The target is a CdiI immunity protein domain-containing protein from Yersinia intermedia, and the sequence used here may be one domain of it.

Target sequence: MNKELKLFDDVLYISNAEYIYNVLHSIQKDDRLSDVIDLLDEDLLQIKYLNGSIVDVGWYPSFDESGYFKVMSIRHDDWENPIYSSTLGFSLNQLLEEIKMAISKI

Its binding site spans helices, strands and loops, mixing aromatic and aliphatic side chains with many acidic ones. The binder is a 71-residue miniprotein that meets it with an N-terminal loop and two helices.

Starting design: QPPKFPDPDDPTTLRILRMDDRVAELGEQVSEAVARAPNSPEAAVLAGELTVERRALARELRQAHLERRAQ

All structures and binding effects here are computed predictions, not experimental measurements. Each variant is built from, and compared with, the incumbent, the best design so far. Residues belong to the binder unless marked as the target's.

## Variant 1

What does P6S do in the loop?

Prediction: Predicted binding is weaker. P6 rests against target Y21, whereas serine finds no lasting partner. Neighboring F5 also trades target I54 and W79 for target Y21. Position 6 probably benefits from a nonpolar side chain against the tyrosine ring.

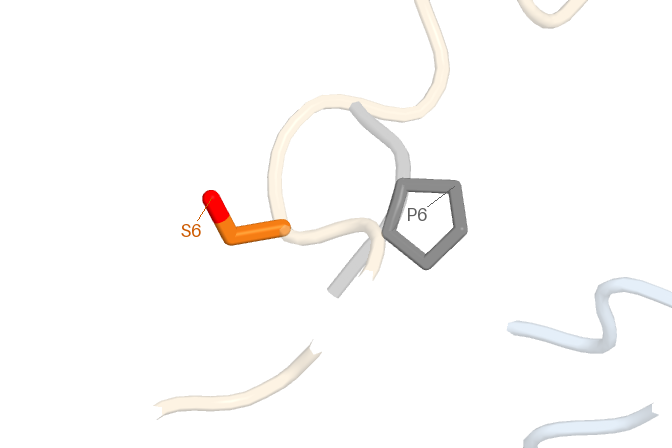
P6S, with the old side chain gray and the new orange; target residues, blue in other close-ups, are too distant to appear. Dashes in these pictures mark polar contacts in a single prediction; the text goes by what most predictions agree on, which may be fewer bonds.

## Variant 2

How does R62A in helix 2 fare?

Prediction: The rank is essentially unchanged, so the incumbent stays. R62 forms a salt bridge with target D38 and lies against target F63, while alanine only grazes that ring. The bridge appears dispensable.

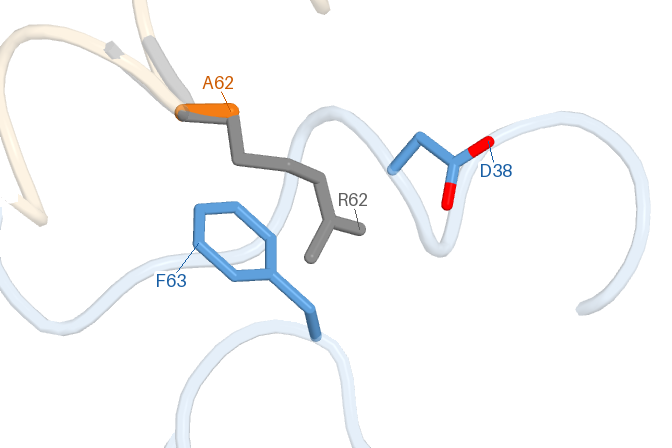
R62A beside target D38 and F63.

## Variant 3

What follows from R54L in helix 2?

Prediction: The variant ranks far lower. R54 hydrogen-bonds to the backbone of target S26, pairs with target D31 and touches target L39. With leucine, the binder cannot be placed reliably. Leucine can make neither polar interaction, which suggests that arginine is an anchor.

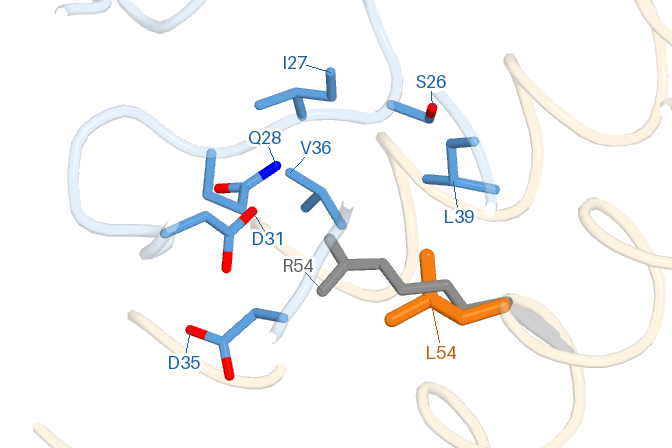
R54L overlaid on the incumbent's pose, with target S26, D31 and L39 among its neighbors.

## Variant 4

How does P3I+R62Y compare?

Prediction: It ranks about level and is not kept. In the loop, isoleucine takes over proline's contact with target W79. Tyrosine retains target F63 but gives up the salt bridge to target D38. Both positions seem to accept other side chains.

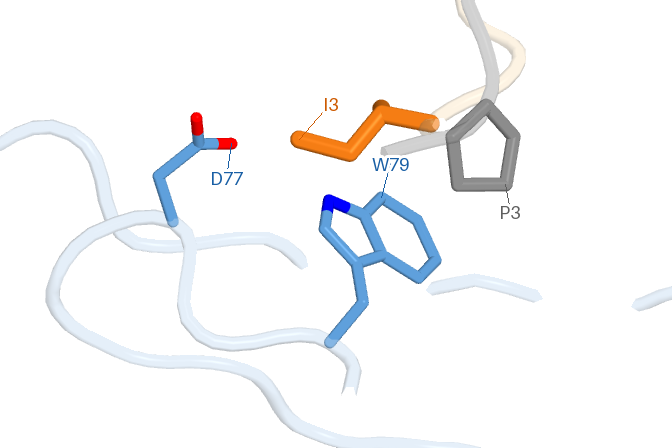
P3I near target D77 and W79.

## Variant 5

What is the effect of P2R+D20Q, in the loop and helix 1?

Prediction: The predicted effect is negative. P2 lies against target W79, but R2 settles on no partner. Q20 hydrogen-bonds to the backbones of target N22 and S26, yet lacks aspartate's bond to the serine side chain. D21 also loses its bond to target H25. Either swap could be responsible.

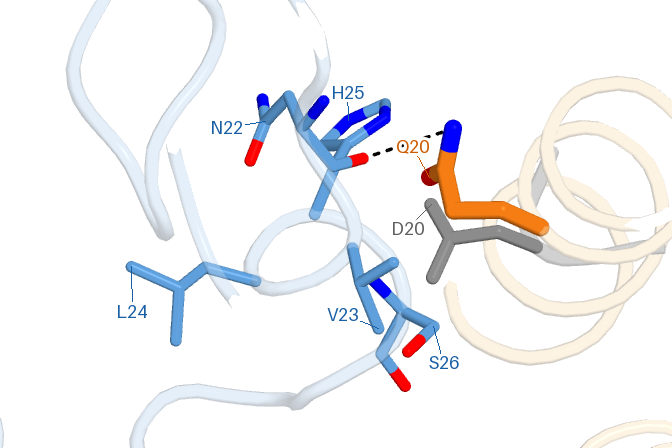
D20Q alongside target N22 through S26.

## Variant 6

What happens with P2R+L61V?

Prediction: Predicted binding is stronger, and both swaps enter the incumbent. R2 keeps the contact with target W79, adds salt bridges to target D43 and D56, and hydrogen-bonds to target Y60 and the target E42 backbone. In helix 2, V61 retains target L39 and adds target F63. A cation plausibly suits this acidic patch, but neither swap is tested alone.

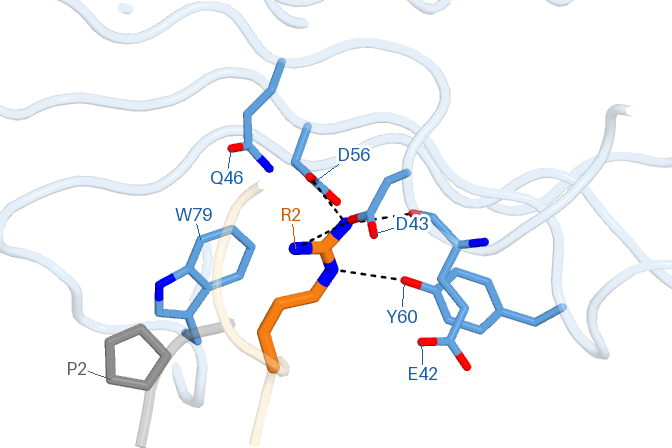
P2R with target E42, D43, Q46, D56, Y60 and W79.

## Variant 7

What does A24W do in helix 1?

Prediction: The predicted effect is strongly negative. Alanine sits against target H25. Tryptophan reaches target K6 as well, but the G27 backbone loses its hydrogen bond to target Q28. The large ring may keep the helix from seating closely.

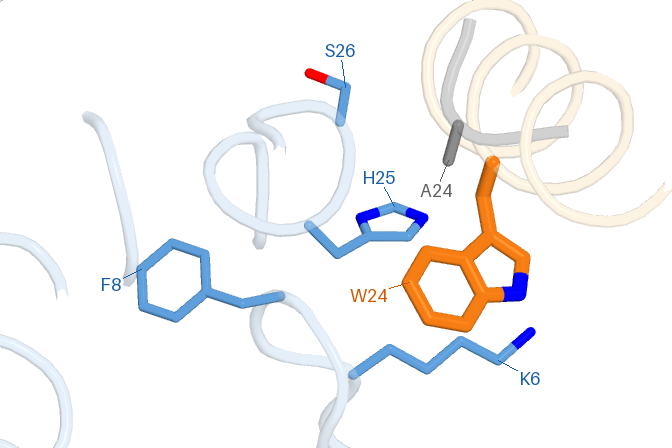
A24W among target K6, F8, H25 and S26.

## Variant 8

How does the loop swap F5K fare?

Prediction: It ranks higher and becomes the incumbent. Phenylalanine contacts target Q46, I54 and W79. Lysine gives up the isoleucine, keeps the other two and forms salt bridges with target D43 and D56. Its hydrocarbon stem likely preserves packing while its charged tip complements the acids.

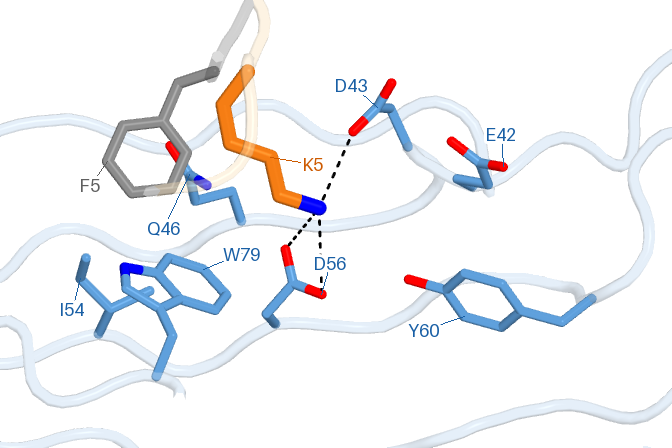
F5K with nearby target residues, including D43, Q46, I54, D56 and W79.

## Variant 9

What comes of D20W+E28A in helix 1?

Prediction: Predicted binding is much weaker. W20 presses against target V23, S26 and L39, without aspartate's hydrogen bonds to target S26. Position 28 only brushes target Q28 before and after. The lost bonds are the likelier cause, though the swaps are not separated.

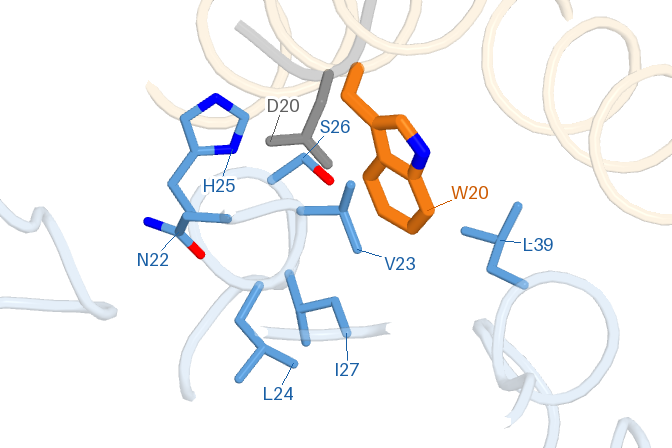
D20W beside target N22 through I27 and target L39.

## Variant 10

Where does P8R+R62I rank?

Prediction: It falls far lower. The incumbent sets P8 against target Y19 and R62 against target D38 and F63, but the variant has no dependable bound arrangement. Earlier tolerance at position 62 casts suspicion on P8R, although isoleucine itself is not tested alone.

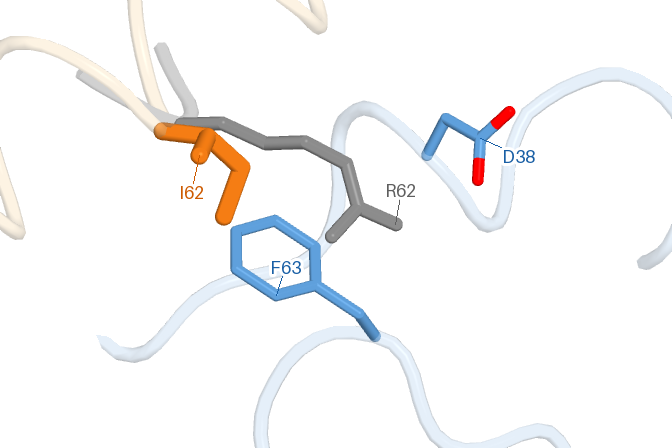
R62I overlaid on the incumbent's pose, near target D38 and F63.

## Variant 11

What does P6L do?

Prediction: The predicted effect is roughly neutral, and proline stays. Leucine keeps proline's contacts with target Y21 and D43 and adds target Q46, while R2 and K5 each lose a salt bridge. Set beside P6S, this suggests that nonpolar packing matters more than the proline ring itself.

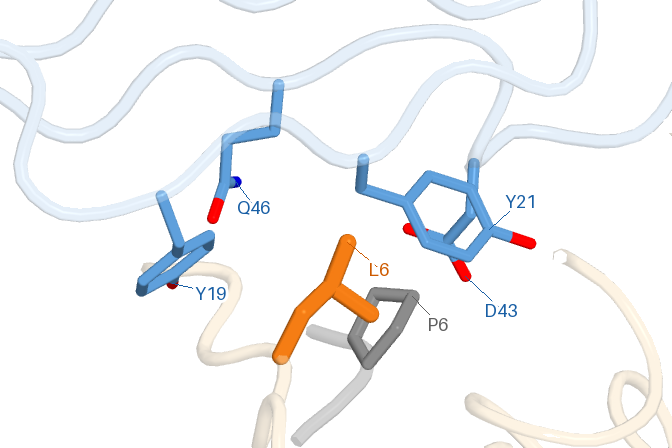
P6L among target Y19, Y21, D43 and Q46.

## Variant 12

How does H65K in helix 2 compare?

Prediction: The predicted effect is positive, and K65 is carried forward. Like histidine, lysine lies against target D41 and F63. It adds a salt bridge to that aspartate and a hydrogen bond to the target L39 backbone. Longer reach and a dependable positive charge probably explain the gain.

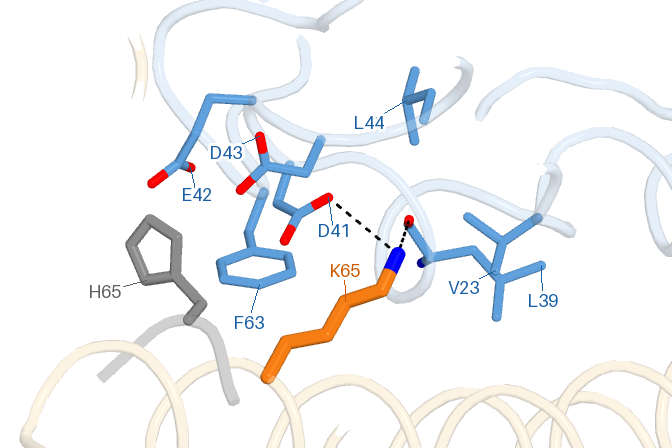
H65K with surrounding target residues, including L39, D41 and F63.

## Variant 13

What follows from D7I+D20H?

Prediction: The pair ranks lower. In the loop, D7 skims target Y19, while I7 holds no stable contact. H20 still hydrogen-bonds to target S26 and adds a bond to the target V23 backbone. However, G27 and S31 lose their bonds to target Q28, and R54 its bond to target S26, possibly outweighing the local gain.

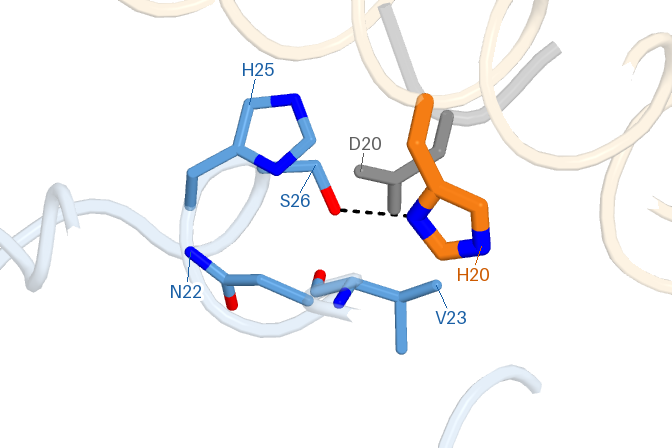
D20H near target N22, V23, H25 and S26.

## Variant 14

What does D7I do alone?

Prediction: Predicted binding is far weaker. Where aspartate hardly meets the target, I7 contacts target Y21, D43 and Q46, and its backbone bonds to target Q46 and K48. The binder shifts, and P6 and P8 lose their packing. Aspartate may help maintain the loop's shape, though the contacts do not explain why the loss is milder with D20H.

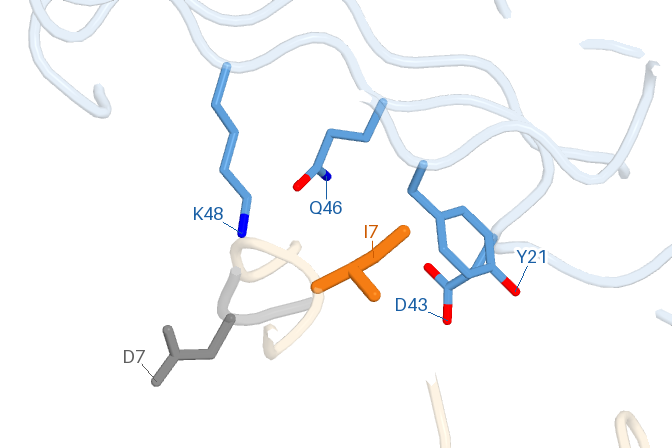
D7I with target Y21, D43, Q46 and K48, the old binder overlaid on the new pose.

## Variant 15

How does D21E+R55W, one swap in each helix, fare?

Prediction: The predicted effect is large and negative. Either acid at position 21 makes only glancing contact with target H25. R55, though near the like-charged target R32, forms a salt bridge with target D35, whereas tryptophan finds no consistent partner. That loss may contribute, but the swaps' shares are unresolved.

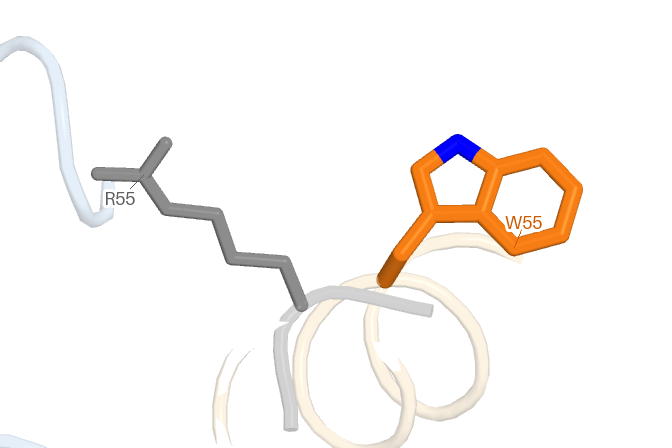
R55W, with no target residue near enough to draw.

## Variant 16

What happens with P6L+D20H?

Prediction: It ranks much lower. L6 again adds target Q46 to proline's contacts, and H20 again bonds to target V23 and S26. The hydrogen bonds from G27, S31 and R54 disappear as in variant 13. Since P6L is neutral on an earlier incumbent, D20H is the likelier cause.

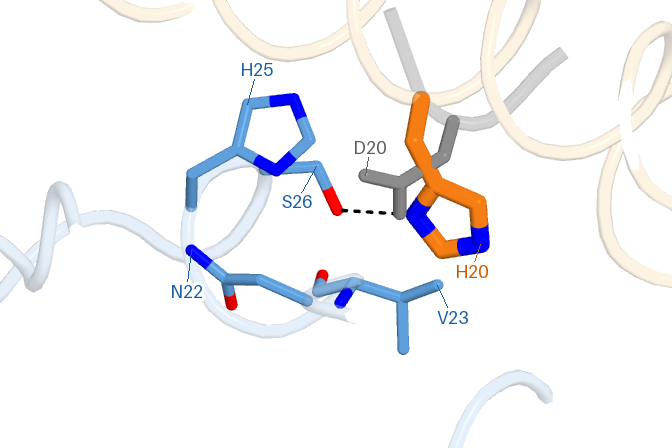
D20H in this pairing, beside target N22, V23, H25 and S26.

## Variant 17

What is the effect of S31T in helix 1?

Prediction: Predicted binding is about the same, so serine stays. Both side chains hydrogen-bond to target Q28, and threonine's extra methyl group seems to add little.

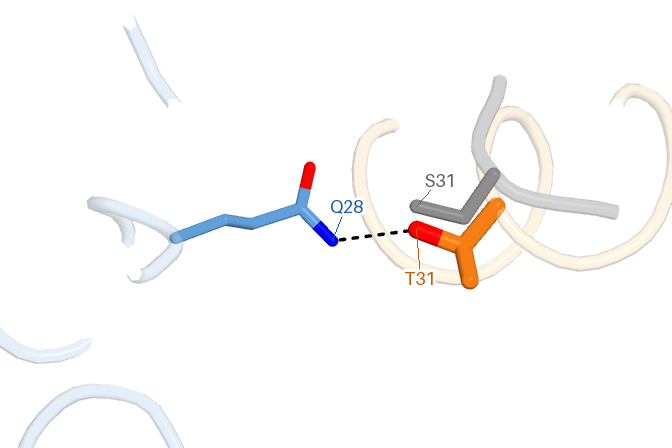
S31T next to target Q28.

## Variant 18

Where does P6L+D7I rank?

Prediction: It lands far lower. L6 keeps target Y21 but not target D43, and I7 lacks even aspartate's faint contact with target Y19. R55 also loses its bridge to target D35. The result matches D7I alone, suggesting that leucine cannot compensate.

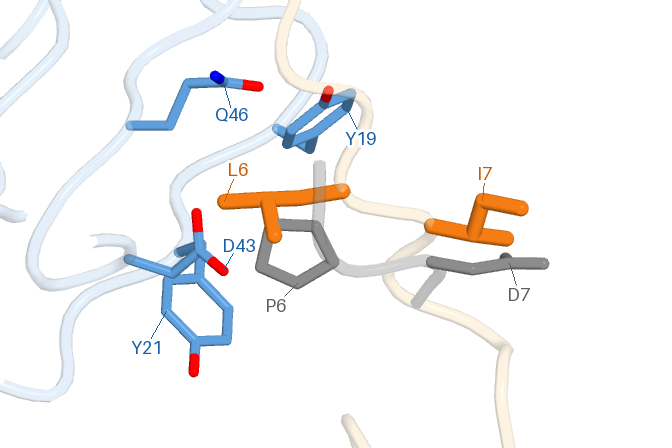
P6L+D7I with target Y19, Y21, D43 and Q46.

## The resulting design

The best design carries P2R+F5K+L61V+H65K. It ranks far higher than the start, and its interface is predicted with confidence.

Final sequence: QRPKKPDPDDPTTLRILRMDDRVAELGEQVSEAVARAPNSPEAAVLAGELTVERRALAREVRQAKLERRAQ

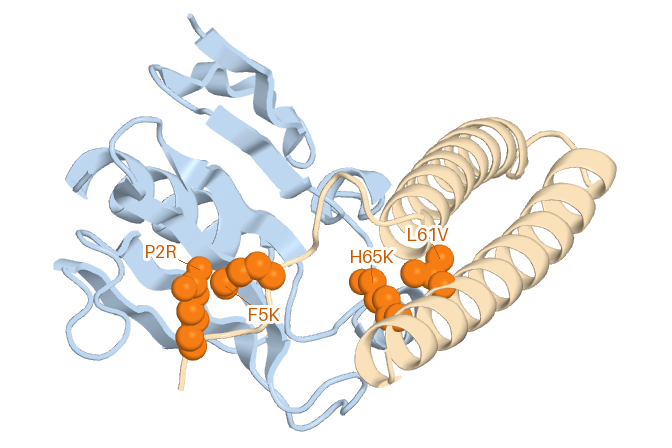
The whole complex, with the target pale blue, the binder pale orange and side chains changed from the start as orange spheres.

The predictions favor long, positive side chains facing the target's acids: K5 at target D56, K65 at target D41 and R54 at target D31. R2, which ends up paired with target D77, and R55, at target D35, fit this pattern but are tested only in combinations. Placement matters, since position 62 can give up its charge at little predicted cost.

They also favor nonpolar contacts around these charges: position 3 on target W79, proline or leucine at position 6 on target Y21, V61 on target L39, and probably P8 on target Y19. Helix 1 fares best with compact residues, namely D20 bonded to target S26, alanine at position 24, and serine or threonine at position 31 beside target Q28.

The swaps to avoid, by these predictions, are leucine for R54, serine for P6, isoleucine for D7, tryptophan for A24 and probably anything larger for D20. Several of these gain local contacts while giving up established ones elsewhere.